Q: The starting design is an antibody Fv against a ribosomal protein/NADH dehydrogenase domain-containing protein.

The target is: MAWTGTLSRSVKEIRFLFCQSSPASFAAREFVKKNYAEIKSRNPSVPFLVRECSGVQPQLWARYEMGVERCVNLDGLTEAQIDRKLQELAKIGESAKAK

The Fv is: VH: QVQLVQSGAEVKKPGSSVKVSCKASGGNFRNWGIGWVRQAPGQGLEWVGSVLVDFGTPNYARKFQGRVTITADKSSNIAYMELTSLRFEDTAVYYCARPWGDDGSGGQSTISDPMDVWGQGTTVTVSS VL: QSALTQPPSASGSPGQSVTISCTGTYNDDDYEDFVSWYQQHAGKVPKLMIFEVNRRPSGVPDRFSGSKSGNTASLTVSGLQAEDEADYYCSSETDSVGVYVFGGGTKLTVL

A model of the two together, with the target as the first chain:
Amino acid sequence: MAWTGTLSRSVKEIRFLFCQSSPASFAAREFVKKNYAEIKSRNPSVPFLVRECSGVQPQLWARYEMGVERCVNLDGLTEAQIDRKLQELAKIGESAKAK
Amino acid sequence: QVQLVQSGAEVKKPGSSVKVSCKASGGNFRNWGIGWVRQAPGQGLEWVGSVLVDFGTPNYARKFQGRVTITADKSSNIAYMELTSLRFEDTAVYYCARPWGDDGSGGQSTISDPMDVWGQGTTVTVSS
Amino acid sequence: QSALTQPPSASGSPGQSVTISCTGTYNDDDYEDFVSWYQQHAGKVPKLMIFEVNRRPSGVPDRFSGSKSGNTASLTVSGLQAEDEADYYCSSETDSVGVYVFGGGTKLTVL
């Protein structure tokens, strides 16, 4: 996944928020389980936080420059769609930089 | 159901400026961007630029660099495109459009998606 | 890459398939290179038909399909119908992230 190398230049922090047991968070749990190590190894300076909260709908947060944040609701998404949402959050950060 | 409603037709003289507005109703721009596309009579679609609403960062086609300013006001859900130093060749219908998938539900769309909701268009006529 | 090339016209008879090409799309080494297709009937606003190379928005018939090979994207309209007569535009991001371009457009005529 060539795009995962862009996180260090595009975001300040990535956060996943999900329920450890609910079916609604299954895809988010599986995405993190399968991809965390690779993404973190390619972007060691970017915090990649995982928060479990009972009853929460699955969410993906990105923090950018100047405290700007974006949230993507992951409910109903597949792992492939979650990958695409994370790619989009990286592209947002790069698009927001001066050209 | 999101709609984009644009300001009315404008007739301008060469060398002047025009500012077109685009208001979201039934939704807002907040999570993504607003893009601007024009179409001269009998011609194809031409991308002008966009703004990332949360950041305020514009992106412009090279052709319009220095003449176009695209802004958005998050509190009013209105985006603007201003084009200066107008020429006859700037006569066109100007559309605003929202990228696919920001429907307010937590979205299935991506930021890189093209425009899925279009305004009705604003005719700008540059004539002396 | 800032230019997308489409044939100026294409035609087919009802029931046939027509393919419209869009050349000059680039694959950014860092990001996926996505292509979109828009349909525009005379006097109407454009309508999104295909995004992310080959995905259809809700309400777009499955006889519209997209593909990409190398730097060329294709829109295929199968089972051609009279209402498919319109202008078709491809669009993609340029080598500058957040900056987009349209192809020159293809007028599809149903014979």
């Amino acid at each position: 996944m060539a795009w995962t190398g862009t996180l260090s230049r595009s975001v300040k922090e990535i956060r996943f928020l999900f329920c450890q047991s609910s079916p609604a968070s299954f895809a988010a749990r599986e995405f993190v389980k399968k991809n965390y190590a690779e993404i973190k190894s390619r972007n060691p300076s970017v915090p990649f936080l995982v928060r479990e909260c009972s009853g929460v709908q699955p969410q993906l947060w990105a923090r950018y420059e100047m405290g700007v944040e974006r949230c993507v609701n992951l409910d109903g998404l597949t792992e492939a769609q979650i990958d695409r949402k994370l790619q989009e959050l990286a592209k947002i950060g790069e698009s927001a930089k001066a050209k | 159901q999101v709609q984009l409603v644009q300001s009315g037709a404008e007739v301008k003289k060469p060398g002047s400026s025009v500012k077109v507005s685009c208001k979201a109703s039934g939704g807002n721009f907040r999570n993504w961007g607003i893009g601007w596309v024009r179409q001269a009579p009998g011609q194809g679609l031409e991308w002008v630029g966009s703004v990332l609403v949360d950041f305020g960062t514009p992106n412009y086609a090279r052709k319009f660099q220095g003449r176009v300013t695209i802004t958005a006001d998050k509190s009013s859900n209105i985006a603007y495109m201003e084009l200066t130093s107008l020429r006859f060749e700037d006569t066109a219908v100007y559309y605003c459009a929202r990228p696919w998938g920001d429907d307010g539900s937590g979205g299935q769309s991506t930021i890189s998606d093209p425009m899925d909701v279009w305004g009705q268009g604003t005719t700008v006529t540059v004539s002396s | 890459q800032s230019a997308l090339t489409q044939p100026p016209s294409a035609s087919g008879s009802p029931g046939q398939s027509v393919t419209i090409s869009c050349t000059g799309t680039y694959n950014d080494d860092d990001y996926e290179d996505f292509v979109s297709w828009y349909q525009q009937h005379a006097g109407k606003v454009p309508k999104l038909m295909i995004f992310e190379v080959n995905r259809r928005p809700s309400g777009v018939p499955d006889r519209f399909s997209g593909s990409k090979s190398g730097n060329t994207a294709s829109l295929t309209v199968s089972g051609l119908q009279a209402e498919d007569e319109a202008d078709y535009y491809c669009s993609s991001e340029t080598d500058s992230v957040g900056v987009y371009v349209f192809g020159g457009g293809t007028k599809l005529t149903v014979l």

How does it sit?

A: It spans the target's C-terminal helix and a neighbouring strand. H: and L: mark heavy- and light-chain residues, target residues have no prefix, and numbering is sequential along each chain.

H:F55 rests against Y64, V68, I92 and A96, while H:D54 pairs with R70. H:L52, H:I111 and L:Y31 lie along the helix. The light chain supplies several salt bridges: L:D30 to R9, L:E32 and L:E52 to R84, and L:E93 to K91. All structures and outcomes here are computed, not measured.

Q: H:F55V changes the ring that meets Y64, V68, I92 and A96. Is this variant a stronger binder than the starting design?

A: No, it is predicted to be weaker, and no reliable pose emerges. Valine is still hydrophobic, but probably too short to span that patch. The starting design remains the incumbent, the best so far.

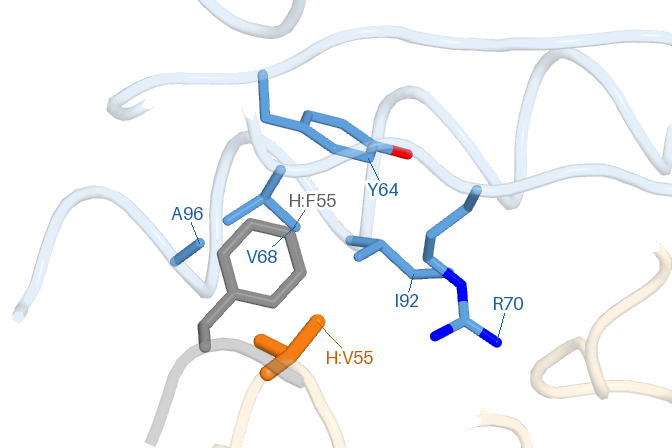
H:F55V beside Y64, V68, R70, I92 and A96, with the old side chain gray, the new one orange and target residues blue. Here and below, any dashes link polar atoms that lie close in one sampled model; the text counts only contacts that most of the models share.

Q: H:G106 grazes V72 and N73. H:I111 lies against E88, K91 and I92, its backbone hydrogen-bonded to E88. Can I order H:G106K with H:I111V without worrying about losing binding?

A: No, predicted binding drops, and the variant cannot be placed with confidence. Lysine may restrict the loop, or valine may cover less of the helix; the two effects cannot be separated.

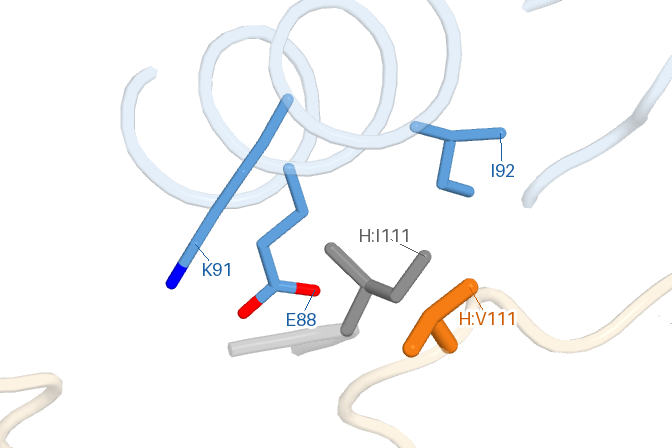
H:I111V with E88, K91 and I92.

Q: H:N59 only brushes S95 and K99, as H:G106 does V72 and N73. How would you describe the impact of H:N59L plus H:G106I?

A: Negative, by the prediction, with no dependable pose to explain it. Both variants replacing H:G106 fare worse, which could reflect a need for glycine's flexibility, but each carries a second mutation.

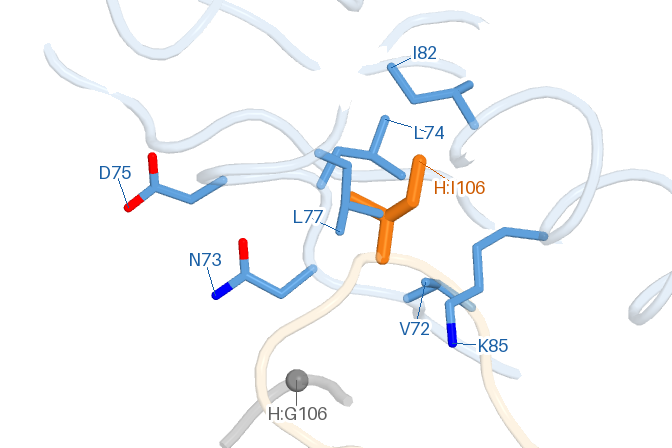
H:G106I laid onto the earlier pose, near V72, N73, L74, D75, L77, I82 and K85.

Q: H:T110 touches and hydrogen-bonds to E88, while L:S96 has no consistent target contact. Does H:T110D with L:S96D improve binding?

A: Yes, in the model, and this variant becomes the incumbent. The pose shifts, leaving H:D110 without a steady partner and L:D96 just reaching K99. H:N59 gains a hydrogen bond to K99, L:E32 gains a backbone hydrogen bond to K91, and L:E52 trades its R84 salt bridge for a backbone hydrogen bond. The benefit may come from this resettling, and neither mutation can take the credit alone.

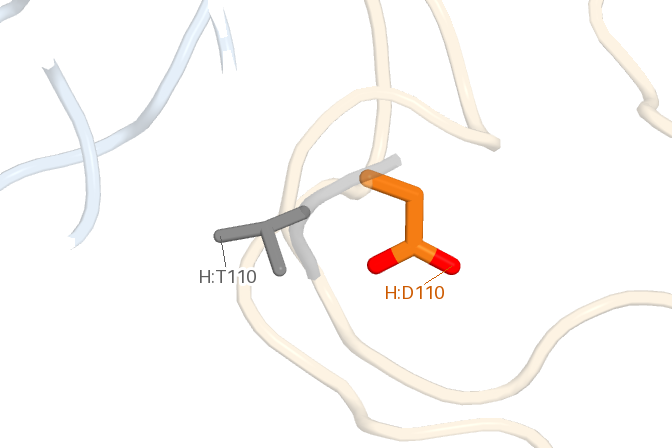
H:T110D, with the old binder laid onto the new pose and no target residue close enough to draw.

Q: H:D54 forms a salt bridge with R70. Is binding gained or reduced with H:D54R?

A: Greatly reduced, according to the prediction. There is no trustworthy pose, but the likely reason is electrostatic: an attraction to R70 gives way to two neighbouring positive charges.

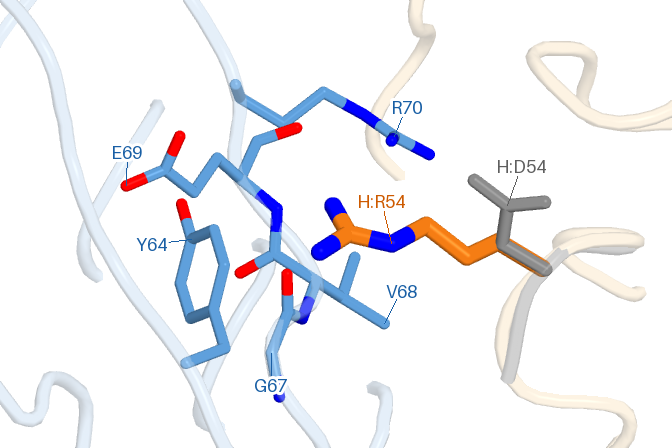
H:D54R laid onto the earlier pose, beside Y64, G67, V68, E69 and R70.

Q: H:N59 now hydrogen-bonds to K99 and the backbone of S95. Would you expect H:N59V to destabilise the complex?

A: Yes, the modelled complex is less stable. Valine only skims S95, and its side chain can make neither hydrogen bond, which probably contributes. The losses also reach the light chain, where the L:E32 salt bridge to R84 and the L:V97 backbone hydrogen bond to K99 disappear.

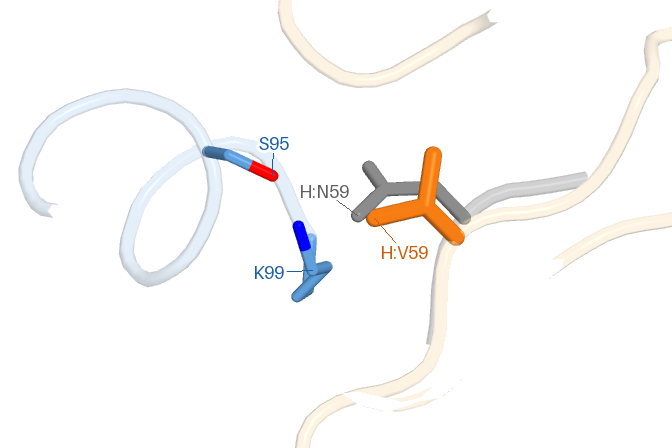
H:N59V with S95 and K99.

Q: L:E32 pairs with R84 and makes backbone hydrogen bonds to Q87 and K91, but sits near the like-charged D83. Is the L:E32N variant a stronger binder than the incumbent?

A: No, it is predicted to be far weaker, and its placement is uncertain. Keeping the salt bridge to R84 seems to matter more than relieving any repulsion from D83.

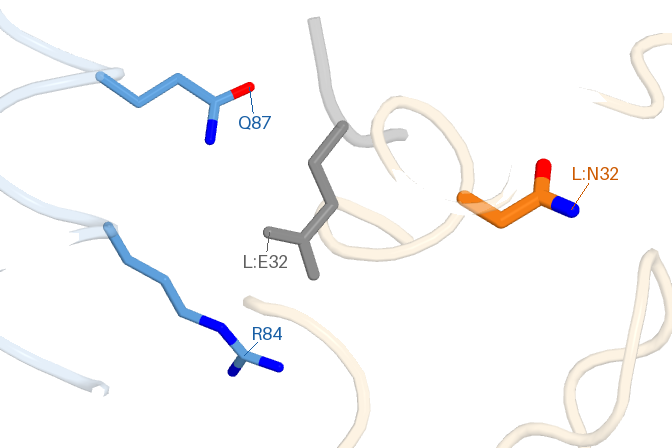
L:E32N laid onto the earlier pose, with R84 and Q87.

Q: H:G104 makes no lasting contact with the target. Can I order H:G104Y without risking binding?

A: No, binding is expected to drop. Tyrosine finds no steady partner either, although L:E32 gains contact with Q87 and L:E52 recovers its R84 salt bridge. These contacts do not explain the decline.

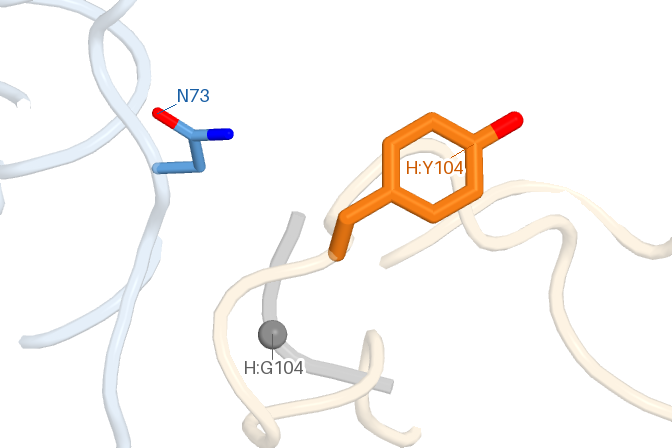
H:G104Y near N73, with the old binder laid onto the new pose.

Q: H:T57 rests on A96 and hydrogen-bonds to its backbone, while L:E32 engages R84, Q87 and K91. What is the impact of H:T57A with L:E32D?

A: Strongly negative in the prediction, which yields no convincing pose. Alanine lacks threonine's hydroxyl, and aspartate keeps the charge but is one carbon shorter, perhaps too short for R84. Either or both could be responsible.

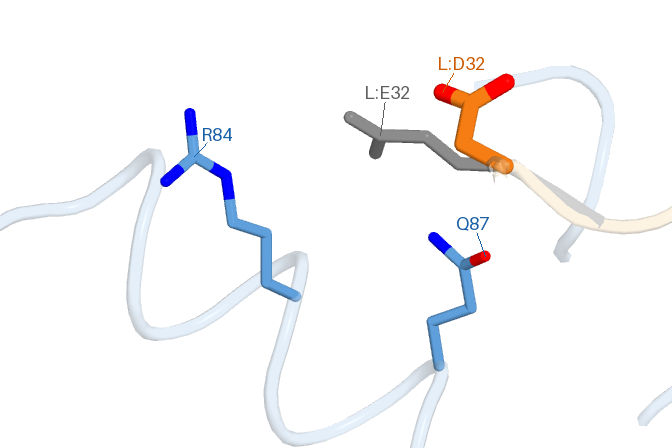
L:E32D with R84 and Q87.

Q: L:D96 makes only glancing contact with K99. Does L:D96F improve binding?

A: No, it makes predicted binding much worse, and the pose is unresolved. So faint a contact hardly explains that. Possibly the acid offers a longer-range attraction to nearby lysines, or the bulky ring does not fit.

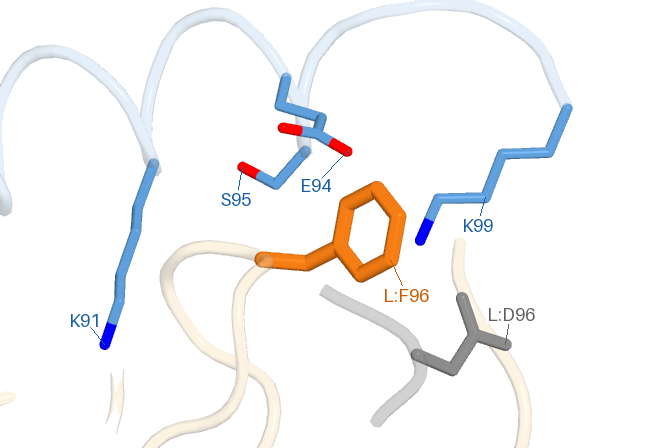
L:D96F laid onto the earlier pose, near K91, E94, S95 and K99.

Q: L:F34 leans on R84 and E88, and L:E93 lies against K91 in a salt bridge. Is binding gained or reduced with L:F34K plus L:E93G?

A: Sharply reduced, as computed, with no reliable arrangement of the complex. Lysine would bring positive charge close to R84, while glycine removes a partner for K91. Both plausibly hurt against this basic stretch of helix.

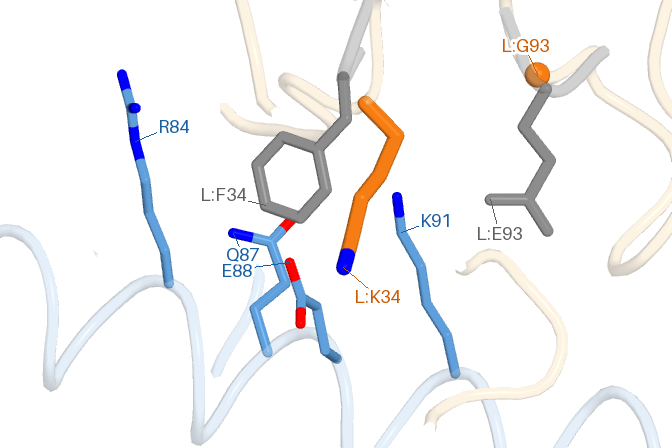
L:F34K and L:E93G laid onto the earlier pose, with R84, Q87, E88 and K91.

Q: L:D30 pairs with R9, touches T6 and shares a backbone hydrogen bond with W3. L:Y31 nestles among T6, Q87, A90, K91 and E94, hydrogen-bonding to T6 and E94. Would you expect L:D30R with L:Y31F to destabilise the complex?

A: Yes, the predicted loss is large. The binder adopts a different pose, where L:R30 just brushes A80 and L:F31 has no consistent contact. Reversing the charge beside R9 and removing the tyrosine hydroxyl may each loosen this end of the interface.

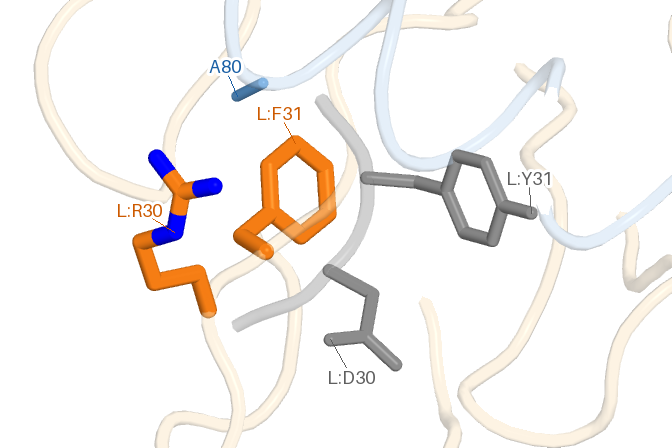
L:D30R and L:Y31F with A80, the old binder laid onto the new pose.

Q: H:F55 covers Y64, V68, I92 and A96, and L:Y31 links T6 to the helix around E94. Does combining H:F55L and L:Y31L give a stronger binder than the incumbent?

A: No, a far weaker one in the model, without a credible pose. Leucine offers neither a flat ring nor a hydroxyl, so hydrophobicity alone appears insufficient at one or both positions.

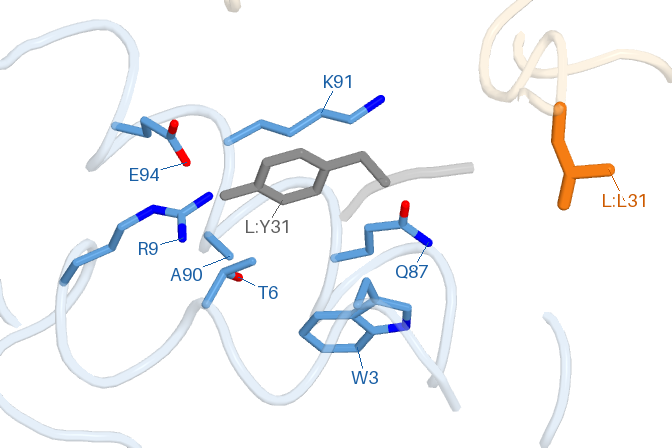
L:Y31L laid onto the earlier pose, among W3, T6, R9, Q87, A90, K91 and E94.

Q: H:G107 has no steady partner. L:V97 touches K91, E94 and S95, with a backbone hydrogen bond to K99. Can I order H:G107R with L:V97H without worrying about losing binding?

A: Yes, binding is predicted to improve, and both mutations join the incumbent. H:R107 forms a salt bridge with D75, while L:H97 keeps the E94 contact and the K99 bond. H:S109 gains a hydrogen bond to the backbone of N73, H:D110 meets R70, and H:I111 settles on E88. L:D30 loses its backbone bond to W3, and L:E32 is no longer close to D83. Closer engagement of the strand by CDR-H3 may explain the gain, though neither mutation is tested alone.

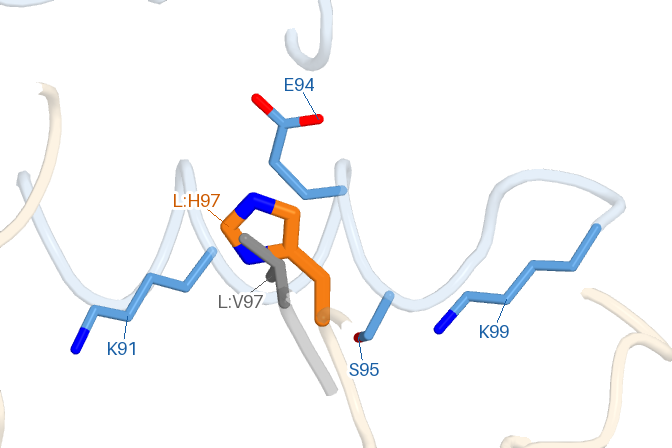
L:V97H with K91, E94, S95 and K99.

Q: H:P58 has no regular contact with the target. How would you describe the impact of H:P58A?

A: Positive, by the prediction, so it is carried forward. Alanine merely grazes K99, too little to explain the gain. Removing proline's constraint might help the neighbouring H:T57 and H:N59 fit the helix end.

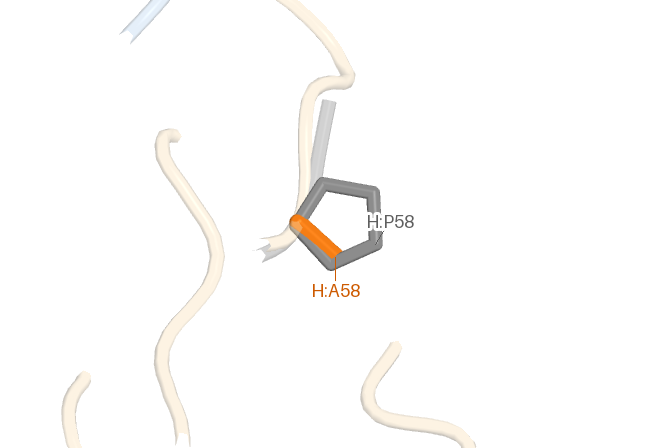
H:P58A, with no target residue close enough to draw.

Q: Which design is best overall?

A: The one carrying H:P58A, H:G107R, H:T110D, L:S96D and L:V97H. It is predicted to bind far better than the start, with a confidently modelled interface.

Its sequence is: VH: QVQLVQSGAEVKKPGSSVKVSCKASGGNFRNWGIGWVRQAPGQGLEWVGSVLVDFGTANYARKFQGRVTITADKSSNIAYMELTSLRFEDTAVYYCARPWGDDGSGRQSDISDPMDVWGQGTTVTVSS VL: QSALTQPPSASGSPGQSVTISCTGTYNDDDYEDFVSWYQQHAGKVPKLMIFEVNRRPSGVPDRFSGSKSGNTASLTVSGLQAEDEADYYCSSETDDHGVYVFGGGTKLTVL

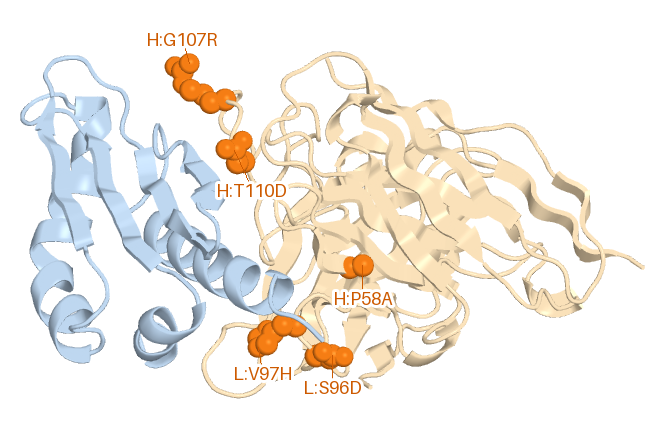
The whole final complex, with the target pale blue, the binder pale orange and side chains that differ from the start as orange spheres.

Q: What does this target want from a binder?

A: The predictions favor two aromatic anchors: H:F55 on the Y64, V68, I92 and A96 patch, and L:Y31 hydrogen-bonding to T6 and E94. They favor acids facing arginines, especially H:D54 at R70 and L:E32 at R84, with L:F34 packed alongside. Small polar side chains at H:T57 and H:N59 suit the backbone of A96 and S95.

In the final model, H:S109 and H:D110 hold the strand's backbone at N73 and C71. The H:R107 bridge to D75 is not among the final contacts, so it is a doubtful anchor.

The predicted gains come mostly from positions with little initial contact, though large rings at two such sites, H:G104 and L:D96, fare poorly. Avoid those, along with shrinking the aromatic anchors, stripping hydrogen-bonding groups, and neutralising or reversing the acids that face the target's basic residues.